A tryptophan sits in a helix of enterobactin synthase component D from Bacteroidales, among other aromatic side chains and flanked by lysines and arginines. That mix of oily surface and positive charge is the site for a 68-residue minibinder. All the structures here are models, so every effect on binding is a prediction and not a measurement.

The target: MPLFLKDKTSSCQWGVWKTDETPEELLAMLPHAERYQEAVQSFKSEHRRVEWMAVRVLLYTLLGEDKTIAYYSGGKPYLADASASLSISHTKGYVAVVLGPWGKEVGVDVEQYSERVRKVAHKYMREDEEADVFQGTDTWSLLLHWSAKETIFKCLNTSEVDFRNHMRIMPFAVDKEGAFSAEEYRTPEKRRFTIRYFIFADFVLTLSL

The starting binder: MFSDTLLDAIYLFMLMTGFDGDLDEAYEALKEFLKAFADGDVDDDADDDERYRRRRYYYYLMSVLEEQ

Backbone model:
């Protein structure tokens, strides 16, 4: 199913697109495909063409308008007309977009389920963090910790972040969806976050709204 | 035979990028990634999302590799 999820609060909206289409099929879903053809043809990988187009199709689906994504000098995306705040994430098989009020930092992360997170948990999990068991394994909790830290990282506007030392996820019991608290220690503000999360059949979604 | 530090970096690279080859292939890909970023060979095409991701990953991977 192309559009996998679409939801909103009073001020924010987000969606997930399952990437099943060809680049040509995705282009056909936009009102002005010609705007994208040169950019799509410049990518060497079909995988990147699909991801890039799926983000634009998802954005159009959420907004009902074909708005332009621009990039700050560090590569962080934003809407060129400054009509909303934007965050983008993609993983194998899925792309996600979050929109919020202009000036409000939002973050999104999608992560395909994988045992790989177990190999490096010791690099991003703190001694004062603990993984909970869900569906017979703590791998979902480890993945949510990673995904939450990716989401927070996007909100910090700096590339120099140590996932283990600079971010702490407060204890939470894992369920199919919920929320948990987190703190960051990288910036002078020492910001606190409420992270919303969802566990689906083969991926997780984390949001900072 | 990879050192513990290098293994950590390889597995982090695989997690962050979704690379789905074996460890040896991932190691070669990691070396190419670090070299390309260090040389300033950043693809300046329309895929600035990938550039943003790679920028974040580079600094984190270098931090891991510099640990004792």
């Amino acid at each position: 199913m192309p559009l996998f999820l679409k939801d909103k609060t009073s001020s924010c909206q987000w969606g997930v697109w399952k990437t099943d289409e060809t680049p040509e099929e995705l282009l056909a879903m936009l009102p002005h495909a010609e705007r994208y053809q040169e950019a799509v043809q410049s990518f060497k990988s079909e995988h990147r063409r699909v991801e890039w187009m799926a983000v634009r199709v998802l954005l159009y689906t959420l907004l009902g308008e074909d708005k332009t994504i621009a990039y700050y000098s560090g590569g962080k995306p934003y809407l060129a007309d400054a009509s909303a705040s934007l965050s983008i994430s993609h993983t194998k098989g899925y792309v996600a977009v979050v929109l919020g009020p202009w000036g409000k930092e939002v973050g999104v992360d999608v992560e395909q389920y994988s045992e790989r997170v177990r190999k490096v948990a010791h690099k991003y999990m703190r001694e004062d963090e603990e993984a909970d068991v869900f569906q017979g394994t703590d791998t979902w909790s480890l993945l949510l910790h990673w995904s939450a830290k990716e989401t927070i990282f996007k909100c910090l506007n700096t590339s120099e972040v140590d996932f283990r030392n600079h971010m702490r996820i407060m204890p939470f019991a894992v369920d199919k969806e919920g929320a948990f608290s987190a703190e960051e220690y990288r910036t002078p503000e020492k910001r606190r976050f409420t992270i919303r999360y969802f566990i689906f059949a083969d991926f997780v979604l984390t949001l900072s709204l | 035979m990879f050192s513990d530090t290098l293994l950590d970096a390889i597995y982090l690279f695989m997690l962050m990028t979704g690379f789905d080859g074996d460890l040896d292939e991932a190691y070669e890909a990691l070396k190419e990634f670090l070299k390309a970023f260090a040389d300033g060979d950043v693809d300046d095409d329309a895929d600035d999302d990938e550039r943003y991701r790679r920028r974040r990953y580079y600094y984190y991977l270098m931090s891991v590799l510099e640990e004792q």

The binder's first helix lies along target residues R116 to K123 and reaches the tryptophan, W146. Its third helix runs past the target's E150, F153 and F163, and the acidic loop before that helix approaches the target's F43 and Y71. Each mutant is compared with the parent, the best design up to that point. Edited residues always belong to the binder, and the residues they touch belong to the target.

D45F replaces a loop aspartate that rests against F43. Predicted binding is essentially unchanged, and the parent stays. The phenylalanine settles against S42 instead, apparently trading one modest contact for another.

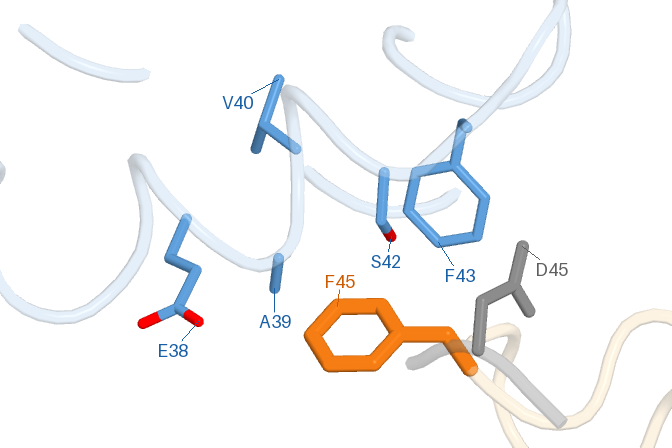
D45F near target S42 and F43, with the old side chain gray, the new one orange and target residues blue. Only one of the repeated predictions is pictured each time, with dashes for its possible hydrogen bonds; the text goes by what most predictions agree on, which may be fewer bonds.

R56Q changes a third-helix arginine that forms a salt bridge with E150 and leans on F153, close to the like charge of K154. This is expected to hurt badly. Glutamine finds no lasting partner, the binder shifts, and contacts with W146 and K123 are lost elsewhere. Arginine probably anchors the helix by offering both a charge and a long, flat surface.

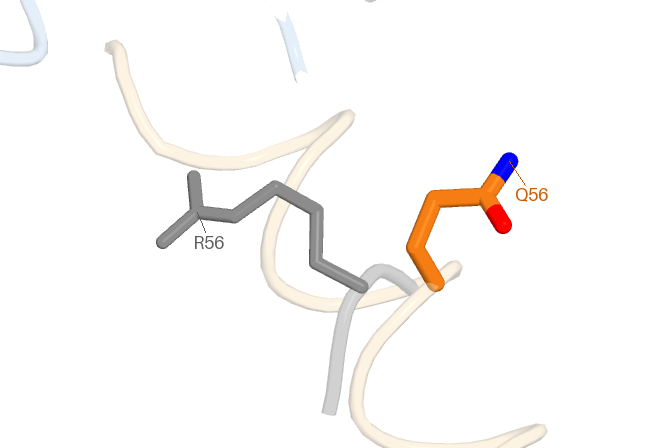
R56Q, with the old binder laid onto the new pose.

One turn along the helix, Y60W swaps out a tyrosine that touches W146 and F163 and hydrogen-bonds to the backbone of K123. The edit is predicted to stabilize the complex, and this mutant becomes the parent. Tryptophan gives up the hydrogen bond but keeps both aromatic neighbors, while the binder's R56 now reaches F163 too. The larger ring likely fills this hydrophobic patch better.

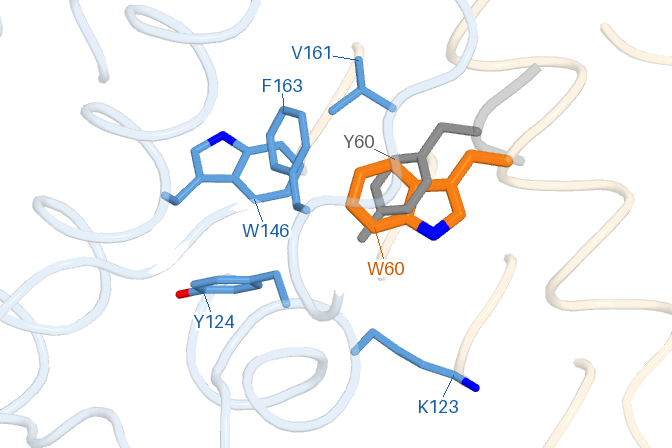
Y60W beside target K123, W146 and F163.

E50N/E67R alters two glutamates. In the parent, E50 lies against S89, hydrogen-bonds to H90 and pairs with K154, while E67 pairs with K123. Together the edits are expected to hurt. N50 retains a hydrogen bond to H90, and R67 only grazes D162. Losing the salt bridges to the lysines is a plausible cause, though the cost can't be split between the edits.

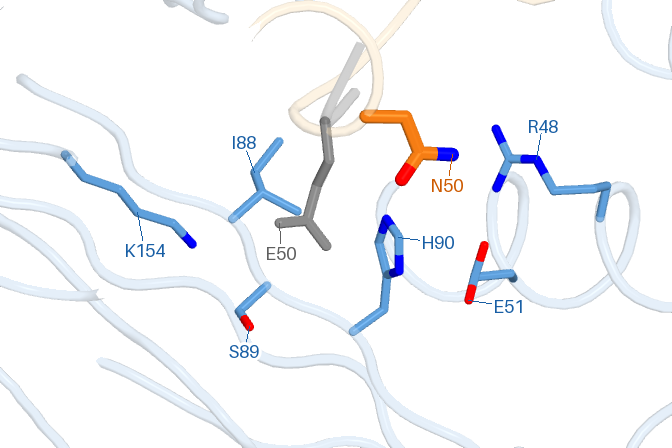
E50N among target S89, H90 and K154.

D48Q/Y57H replaces a loop aspartate paired with R48 and a third-helix tyrosine that just brushes E150. No real change in binding is predicted, so neither edit is kept. Q48 rests on Y71, and H57 has no consistent contact. The binder's D47 takes over the salt bridge to R48, which may offset the loss.

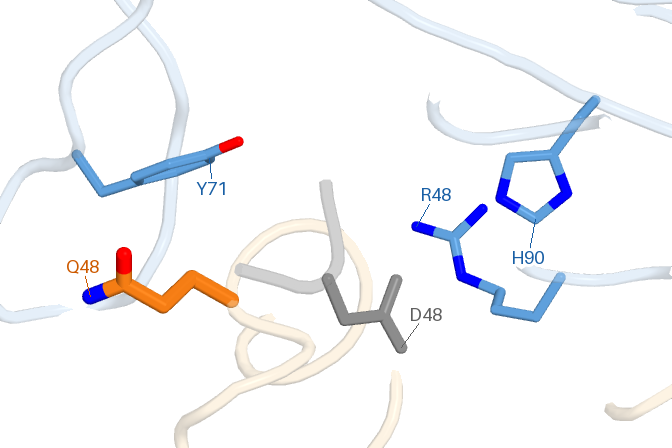
D48Q with target R48, Y71 and H90.

Near the end of the third helix, V64E changes a valine that lies against K123. This one is expected to help and is carried forward. Glutamate preserves the contact and adds a salt bridge, while the binder's E67 loses its own bridge to that lysine. Position 64 seems the better place for the charge, since one side chain can meet both the lysine's hydrocarbon stem and its tip.

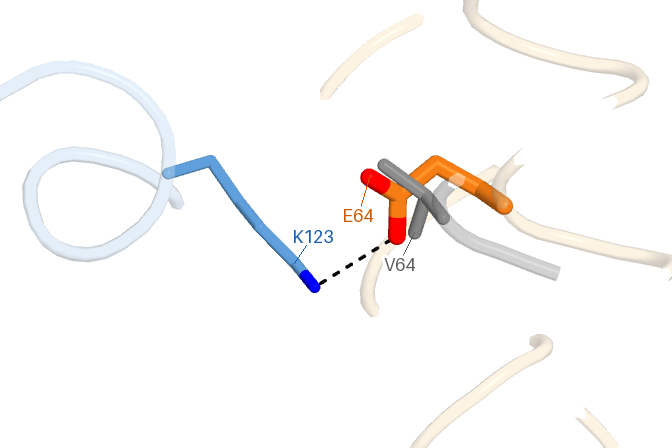
V64E next to target K123.

D43G/Y52W combines a loop aspartate that has no regular target partner with a third-helix tyrosine nestled against G75, K76, P77, F153 and K154. The pair is predicted to destabilize the complex. The new tryptophan touches the same residues, and G43 stays out of contact. Some contacts with V120, R116 and S89 fade elsewhere, but nothing at the edited positions explains the decline.

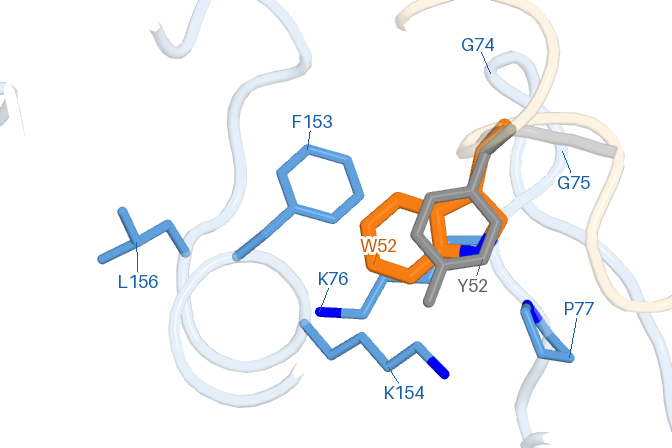
Y52W among target G75, K76, P77, F153 and K154.

E50N/R56W removes the glutamate that engages H90 and K154, along with the arginine that bridges to E150 and touches F153 and F163. A large loss of stability is predicted. N50 merely rests against K154. W56 contacts F153, E160 and F163 and hydrogen-bonds to the backbone of V161, but cannot form a salt bridge. As with R56Q, the missing charge may matter, although E50N could share the blame.

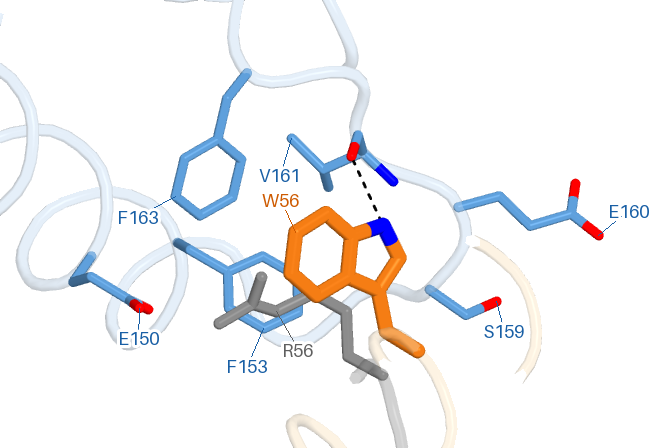
R56W near target E150, F153, V161 and F163.

In G21R/W60E, the outgoing residues are a loop glycine whose backbone hydrogen-bonds to R116 and the tryptophan lying on W146 and F163. The combination is expected to hurt severely. Neither newcomer holds on to the target. Glutamate is a poor match for an aromatic patch, and arginine may be repelled by R116, so either could be responsible.

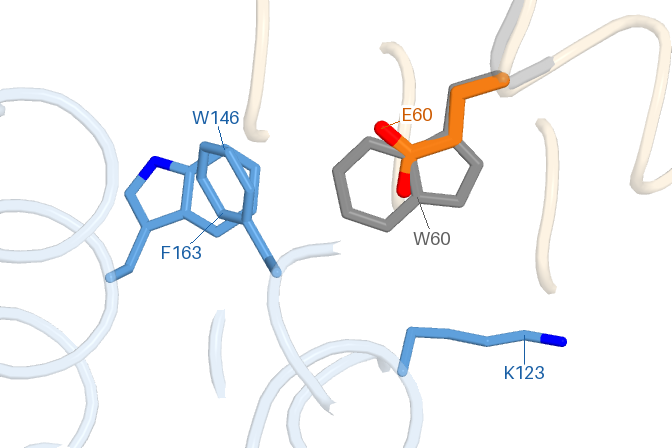
W60E with target K123, W146 and F163.

A46Q/R55H changes a loop alanine that skims S42 and F43 and a third-helix arginine hydrogen-bonded to the backbone of G74. The complex is predicted to be about as stable as before, and the parent stands. Q46 only grazes Y71, and H55 loses the hydrogen bond, suggesting that this bond contributes little.

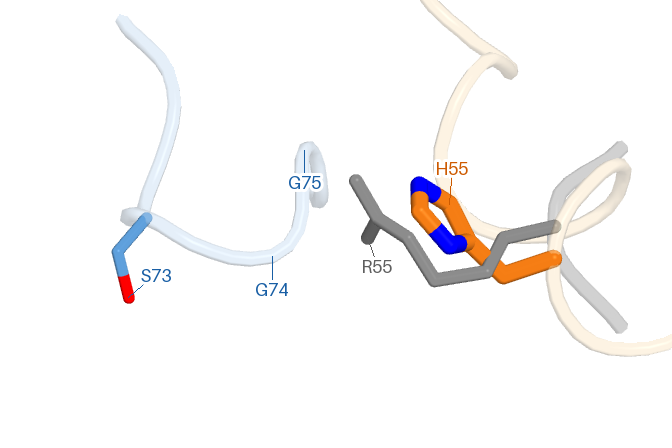
R55H beside target S73, G74 and G75.

On the first helix, Y11E replaces a tyrosine lying against K119. It is expected to hurt. The glutamate keeps that contact and forms salt bridges with R116 and K119, but the binder's G21 and D47 lose backbone hydrogen bonds to the target. Exposed salt bridges compete with water and may be worth less here than the ring's broad surface.

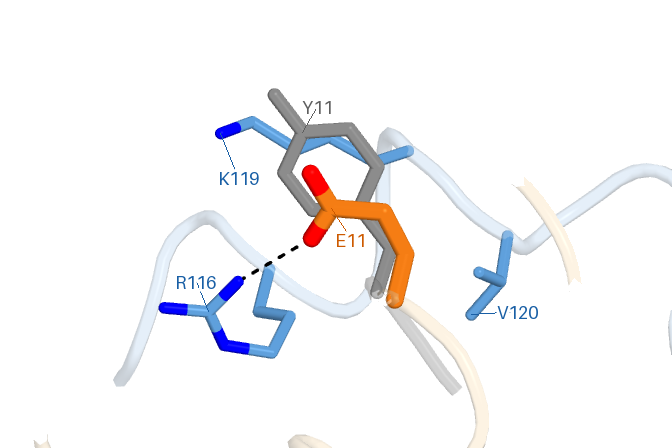
Y11E with target R116, K119 and V120.

D49Q alters a loop aspartate that pairs with the target's R56, hydrogen-bonds to Y71 and touches I88. The edit is predicted to destabilize the complex. Glutamine is left resting on P77, and neighboring loop contacts with the target's R48 and W52 disappear. A short, charged side chain probably helps pin this loop in place.

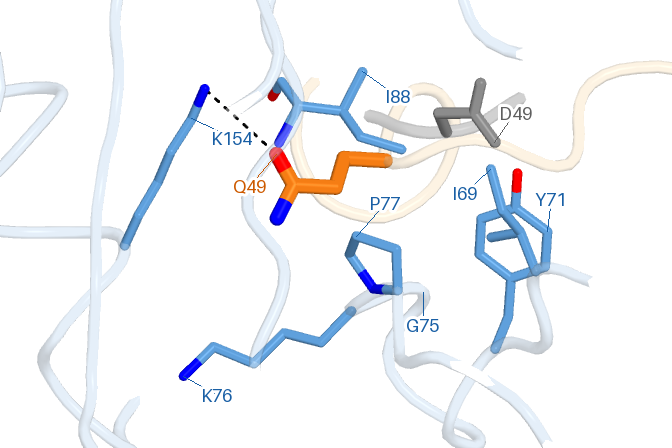
D49Q among target Y71, P77 and I88.

D43N turns the loop aspartate with no regular target partner into its neutral amide. Small as the edit is, it is expected to hurt a great deal. Asparagine makes no lasting contact either, but the binder's D47 and D48 change partners. Direct contacts don't explain the loss. The aspartate may support the loop's shape, which would also fit the decline with D43G/Y52W.

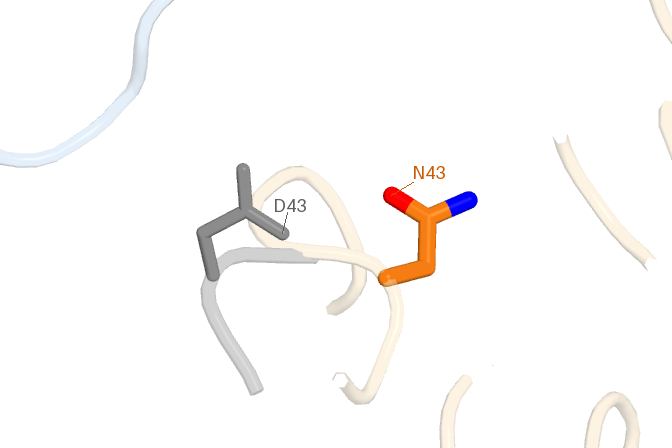
D43N, with the old binder laid onto the new pose.

A46M lengthens the alanine that skims S42 and F43. The prediction is a strongly destabilized complex. Methionine hardly reaches F43, nearby loop contacts rearrange, and some contacts with V120 and R116 are lost. Size alone is an unlikely reason, since glutamine was tolerated here alongside R55H, and the cause remains unclear.

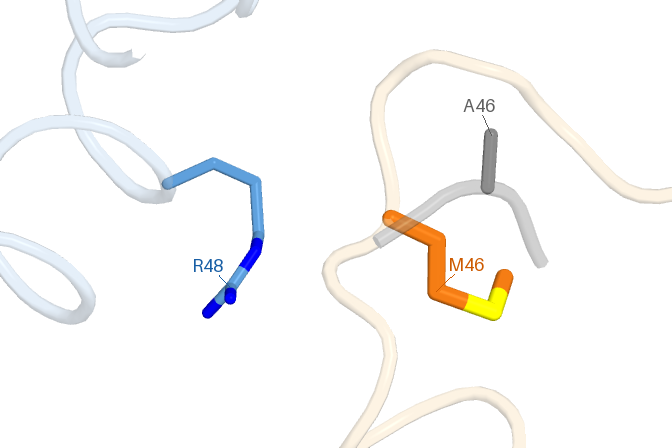
A46M near target R48, with the old binder laid onto the new pose.

D48P/Y52W replaces the aspartate paired with R48 and the tyrosine lying across G75, K76, P77, F153 and K154. The pair is predicted to stabilize the complex and becomes the parent. Proline tucks against the target's F43, W52 and Y71, while the binder's D47 picks up the salt bridge to R48. The binder's new tryptophan keeps the tyrosine's neighbors except P77. Proline may suit the aromatic cluster and stiffen the loop, but neither edit was tried alone, so the credit belongs to the pair.

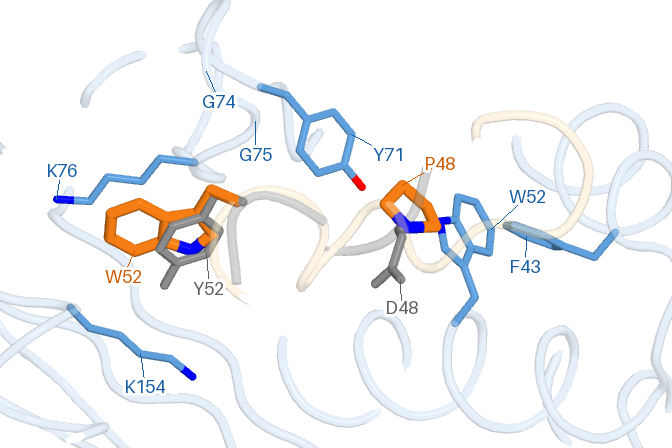
D48P and Y52W with target F43, W52, Y71, G75, K76 and K154.

The best design overall carries D48P/Y52W/Y60W/V64E. It has a confidently modeled interface and is predicted to bind far better than the starting binder.

Its sequence: MFSDTLLDAIYLFMLMTGFDGDLDEAYEALKEFLKAFADGDVDDDADPDERWRRRRYYYWLMSELEEQ

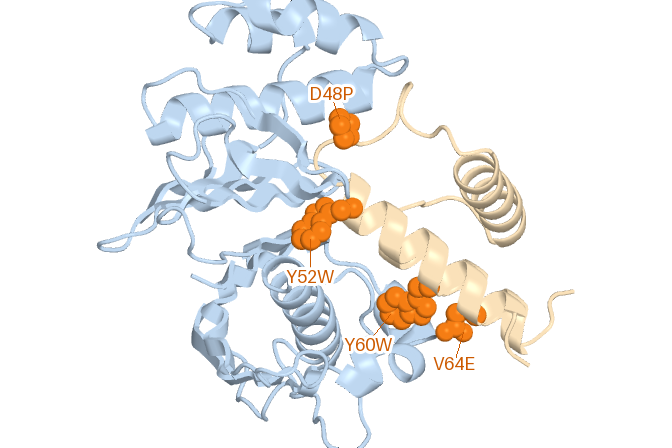
The final complex, with the target pale blue, the binder pale orange and the changed side chains as orange spheres.

The predictions favor a binder that covers this target's aromatic patches and places charges precisely around them. On the third helix, that means tryptophan at 60 against the target's W146 and F163, arginine at 56 reaching E150, and glutamate at 64 alongside K123. Proline at 48, facing the target's F43, W52 and Y71, is favored in combination with tryptophan at 52. The binder's loop does best with aspartate at 49 for the target's R56 and probably glutamate at 50 for H90 and K154. On the first helix, tyrosine is preferred to glutamate at 11, and the untested L12, L15 and M16 provide hydrophobic contact with the target's V120 and W146.

The models argue against neutralizing the binder's D49 or R56, putting methionine at 46, or trading an interface ring for an acid, even with a lysine nearby. They also favor keeping the binder's D43, although it makes no lasting contact with the target.